Editing a minibinder against a bacterial YdhG-like domain-containing protein

Target sequence: MPRQSDFQALFERLKAILEPYAPHLEVKSDQPGEYALYTHHKRPDGYQFAFGSVQVKKNYVSYHLIPLYNHPELLEKISPALRKRMQGKSCFNFKAADPALLEELSQLTQRGFERFKATGWVS

Starting binder sequence: PSFEEMSKEEFRAYIHELMAEGVSPEELRAIMAQYQMFRGRRMDDESEAKALDRVMDDLEKEL

Every structure and every effect on binding described here is a computer prediction rather than a measurement.

What do Q36K and G40S, in the binder's second helix, do to the starting design? The pair is predicted to be beneficial and is carried forward. Q36 and G40 only graze the target, whereas K36 hydrogen-bonds to the backbone of target Q87, and S40 to target Q55 and H64. Binder E60 also gains a salt bridge with target K89. Turning loose contacts into polar bonds probably helps, though neither edit is tested alone.

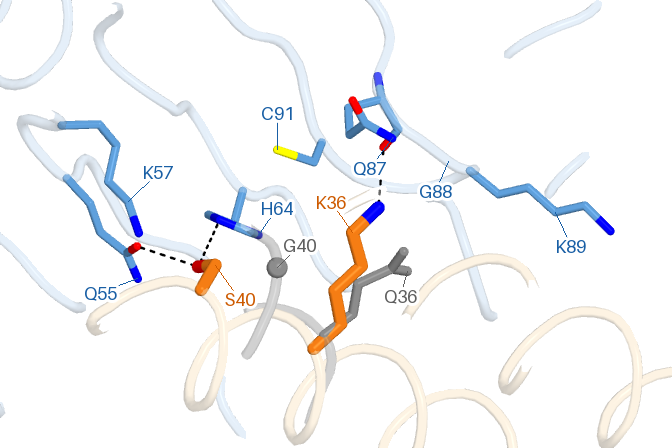
Q36K and G40S near target Q55, K57, H64 and Q87, with old side chains gray, new ones orange and target residues blue. Only one of the repeated predictions is pictured each time, with dashes for its possible hydrogen bonds; the description keeps to bonds found in a majority of the models.

How does a design with A30M and K50E fare? It underperforms the best design so far in silico. Binder A30 rests against target F49 and W121, and methionine extends that contact to I66 and F116. However, binder E27 loses its hydrogen bond to target H41, and binder Q34 and M37 lose some packing, so the added bulk may shift its neighbors. Binder position 50 only brushes target Q87 with either charge.

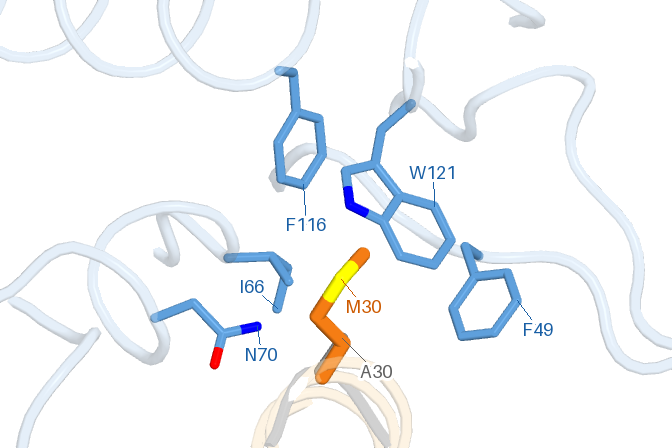
A30M among target F49, I66, F116 and W121.

What follows from I31L with S40D? Together they are predicted to be deleterious. Leucine stays on target F49 but trades Y47 for R43. Aspartate keeps serine's bonds to target H64 and K57 but not to Q55, and the links from binder K36 to target Q87 and binder E60 to target K89 disappear. Those polar losses may explain the result.

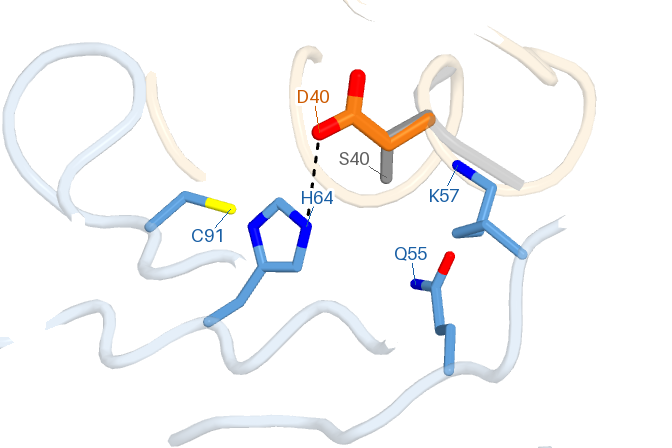
S40D beside target Q55, K57 and H64.

Suppose the edits are F3W and E27Y: what happens? The design underperforms in silico by a wide margin. In the binder's opening loop, W3 keeps target Y47 and adds R43. Y27 retains glutamate's contacts with target H41, F49 and W121 but cannot form its salt bridge with R43. Losing that charge pair is a plausible cause, although the tryptophan may contribute, and binder E26 also loses its backbone bond to target N70.

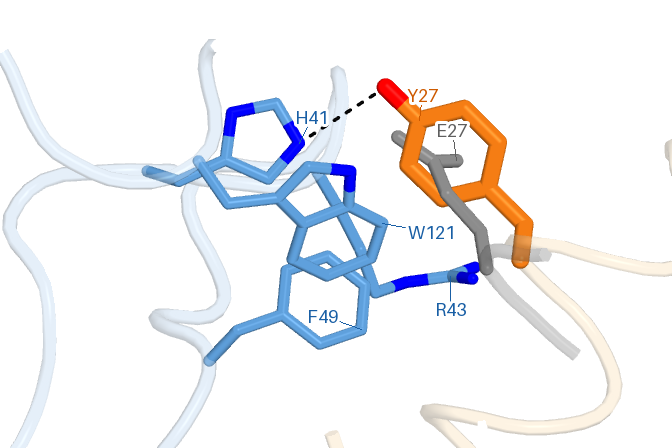
E27Y with target H41, R43, F49 and W121.

What is the effect of Q34G, R41S, E46M and K50E together? This design outperforms the best design so far in silico, and all four edits are kept. G34 gives up glutamine's hydrogen bonds to target Y47 and the backbone of Q48 and A50. S41 exchanges a salt bridge with target E34 for backbone bonds to Q55 and K57, while M46 stays against target Y60 and E50 remains peripheral. Binder Y14 now bonds to target D45, and binder L18 and E21 engage target R43. Smaller side chains on the second helix may let the binder settle differently, but no single edit can be credited.

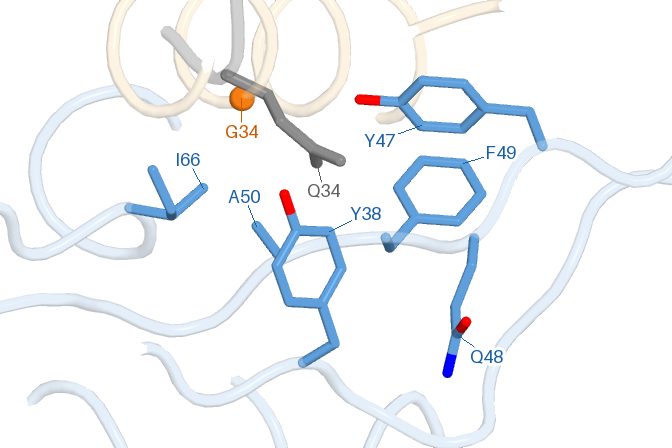
Q34G facing target Y47, Q48, F49 and A50.

Where do G34Q, K36Q, S40D and E50K lead? The combination is predicted to be strongly deleterious. Q34 recovers its hydrogen bonds, yet binder Y14, L18 and E21 lose their links to target D45 and R43. Q36 drops the bond to target Q87, D40 gains one to target H64, and K50 stays marginal. This suggests that a glutamine at binder position 34 competes with contacts from the first helix, although the other edits may share the blame.

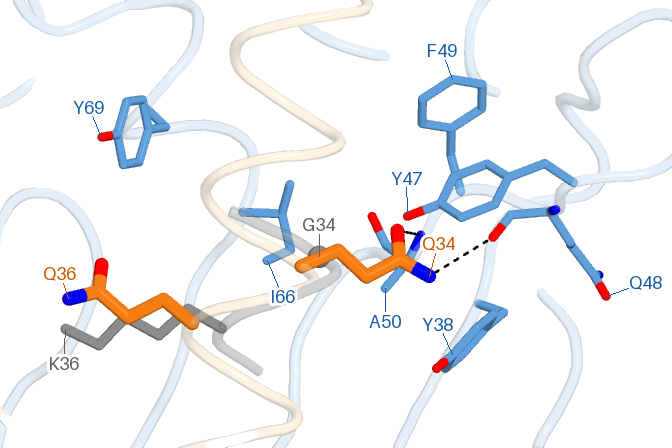
G34Q and K36Q, with target Y47, F49, A50 and Y69.

Do F3M and Y14R change the picture? They are predicted to be neutral and are not kept. M3 holds target Y47 but lacks phenylalanine's contacts with D45 and G46. R14 replaces tyrosine's hydrogen bond and packing at target D45 with a salt bridge. Binder E4 picks up target Y38 and Y47 as binder L18 and E21 release R43, so gains and losses may cancel.

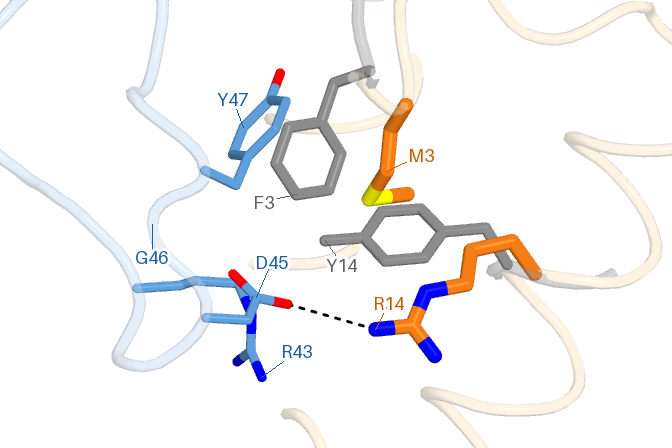
F3M and Y14R around target R43, D45, G46 and Y47.

How about A30L with S41F? The design is about level in silico with the best design so far, which stays. L30 adds target N70 and F116 to alanine's contacts. F41 swaps serine's backbone bonds for packing against target E34, A36, S53 and Q55. Larger hydrophobic side chains evidently fit in this pairing, but without predicted benefit.

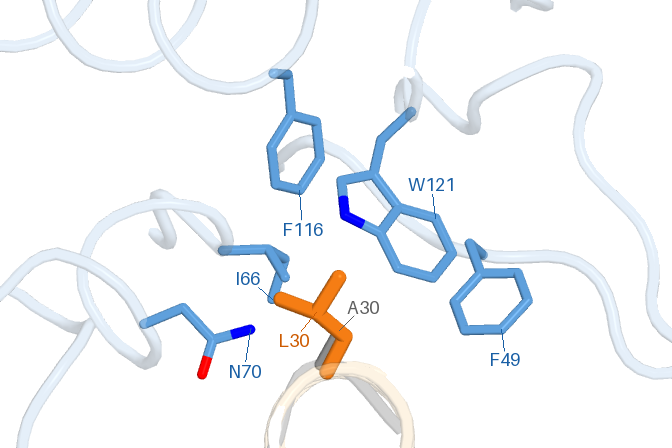
A30L among target F49, N70, F116 and W121.

What comes of pairing I31L with M56N? The design outperforms in silico and becomes the best design so far. L31 again moves from target Y47 to R43 while keeping F49, and binder P1, M6 and Y14 now gather on Y47. Binder position 56, in the third helix, hardly reaches target Y69 before or after. Leucine's different branching may free Y47 for these new partners. Its earlier setback may thus reflect S40D, though the surrounding sequence has changed too.

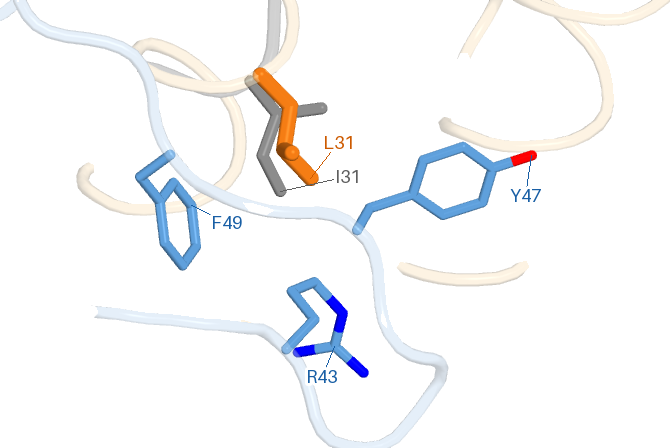
I31L beside target R43, Y47 and F49.

What do M43N and L52V contribute? Their predicted effect is neutral, and neither is retained. Binder loop position 43 bonds to target K57 through its backbone, which either residue can supply, and position 52 has no lasting contact in either form. Binder S40 regains bonds to target Q55 and H64 without an overall gain.

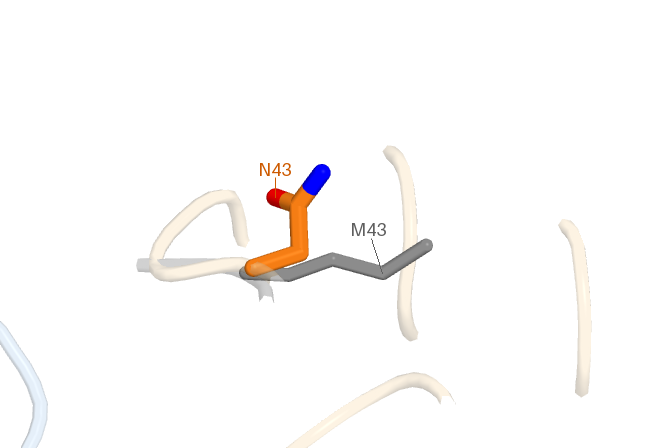
M43N, with no target residue near enough to be drawn.

How does the binder respond to L31M and A33K? These edits are predicted to be severely deleterious. Beforehand, L31 lies against target R43 and F49, and A33 against target I66 and Y69. Afterward the binder cannot be placed reliably, so its new contacts are unknown. A long, charged lysine may not fit the hydrophobic spot that alanine occupies.

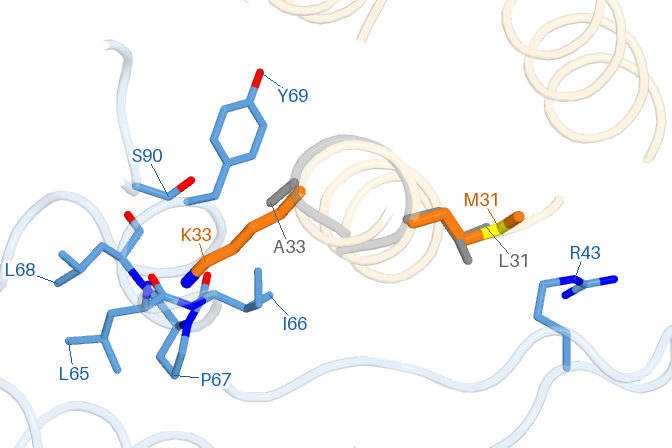
L31M and A33K laid onto the earlier design's pose, near target R43, I66 and Y69.

What happens with N56S and D57N in the third helix? The design underperforms in silico. Old and new residues alike only skim the target, position 56 at Y69 and position 57 at K89. Removing a negative charge near that lysine could matter, but the contacts do not explain the result.

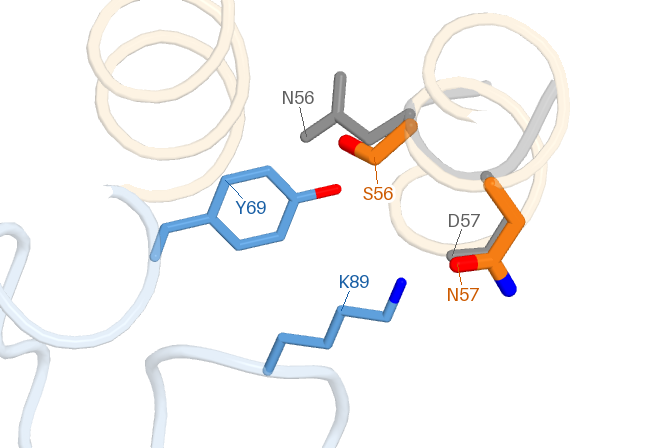
N56S and D57N near target Y69 and K89.

How do S41R and A49G compare with the best design so far? They are predicted to be deleterious. R41 restores the salt bridge with target E34, and its backbone bonds to K57 instead of Q55. G49 gains a backbone bond to target Q87, while binder P1 leaves target Y47. Glycine may destabilize the third helix, but the contacts offer no clear cause.

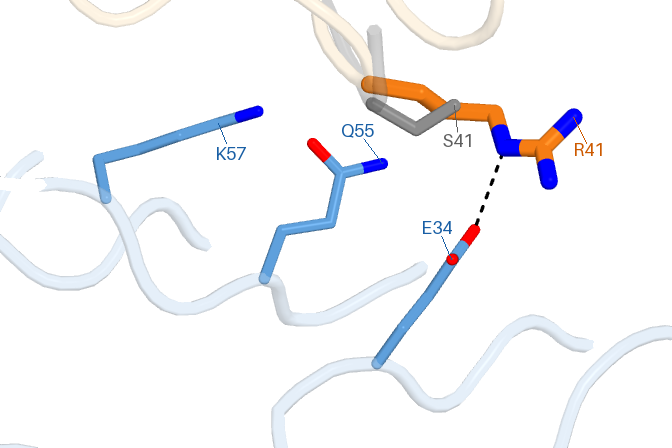
S41R with target E34, Q55 and K57.

What if the edits are L31R and A33V? The design falls far behind in silico. No trustworthy binding arrangement emerges to replace the old packing. Arginine would put a positive charge near target R43, and branched valine may crowd target I66 and Y69. Both designs that enlarge binder A33 fare very poorly, but both also replace L31, so the causes cannot be separated.

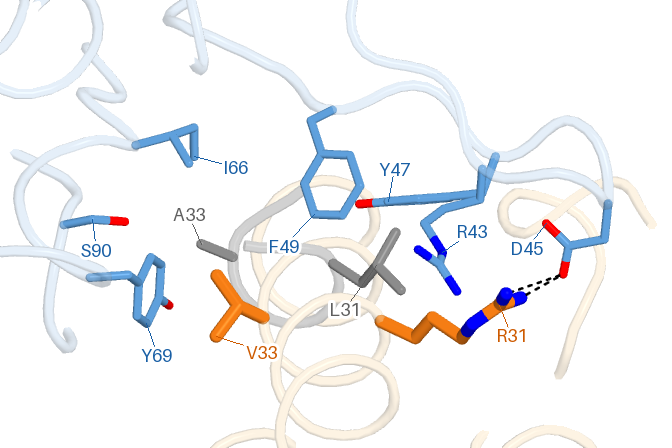
L31R and A33V, with target R43, F49, I66 and Y69.

What do the conservative edits D53E and E60Q bring? The predicted effect is deleterious. D53 hydrogen-bonds to target Q87, whereas the longer E53 reaches G88 and the backbone of K89. Q60 loses glutamate's faint contact with target K89. Binder K36 and D57 gain polar links, apparently too little to compensate, so aspartate's shorter reach may suit this site.

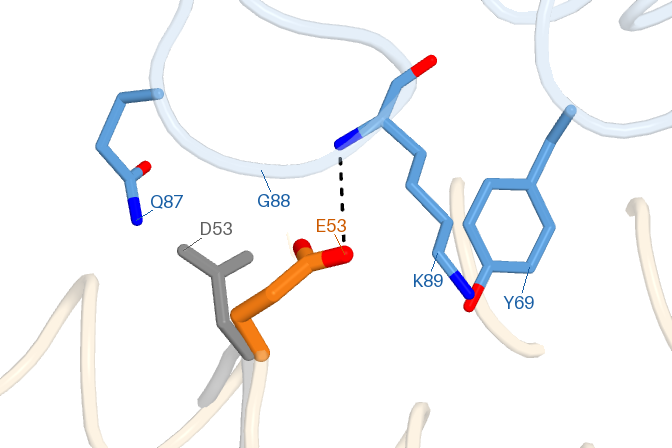
D53E alongside target Q87, G88 and K89.

How does a design with Y14L, R29E, M46R and D53H perform? It underperforms heavily in silico. L14 loses tyrosine's hold on target D45 and Y47, R46 loosens from target Y60, and H53 touches target G88 instead of bonding to Q87. E29 still leans on target Y69, but binder M6 and L18 lose target Y47 and R43, respectively. Several losses probably add up.

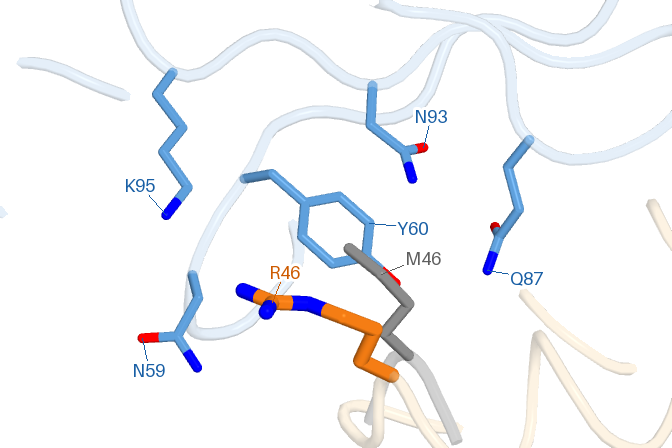
M46R near target Y60, Q87 and K95.

The best design overall carries I31L, Q34G, Q36K, G40S, R41S, E46M, K50E and M56N. It far outperforms the starting design in silico, and its interface is predicted with confidence.

Final binder sequence: PSFEEMSKEEFRAYIHELMAEGVSPEELRALMAGYKMFRSSRMDDMSEAEALDRVNDDLEKEL

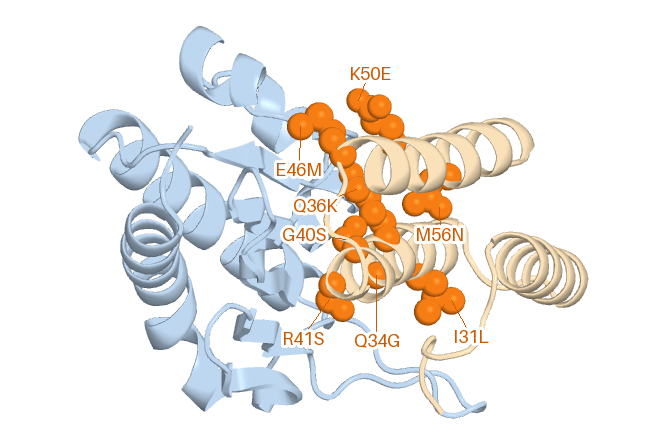
The final complex, with the target pale blue, the binder pale orange and side chains that differ from the start as orange spheres.

The predictions favor a second helix that lays A30, L31, A33 and M37 across the hydrophobic surface around target F49, I66, Y69 and W121, with an acidic binder E27 paired to target R43. They favor small residues at binder positions 34, 40 and 41, alongside Y14 and L18 reaching the target's loop from R43 to Y47. Binder K36 and D53 supply hydrogen bonds to target Q87, and binder M46 covers target Y60.

Because the edits come in groups, the cautions are inferences: avoid enlarging binder A33 while replacing L31, removing the charge at 27, putting aspartate at 40, or giving up the polar bonds at 14 and 53. Extra contacts at a single residue do not ensure better predicted binding, and are best weighed against what the rest of the interface loses.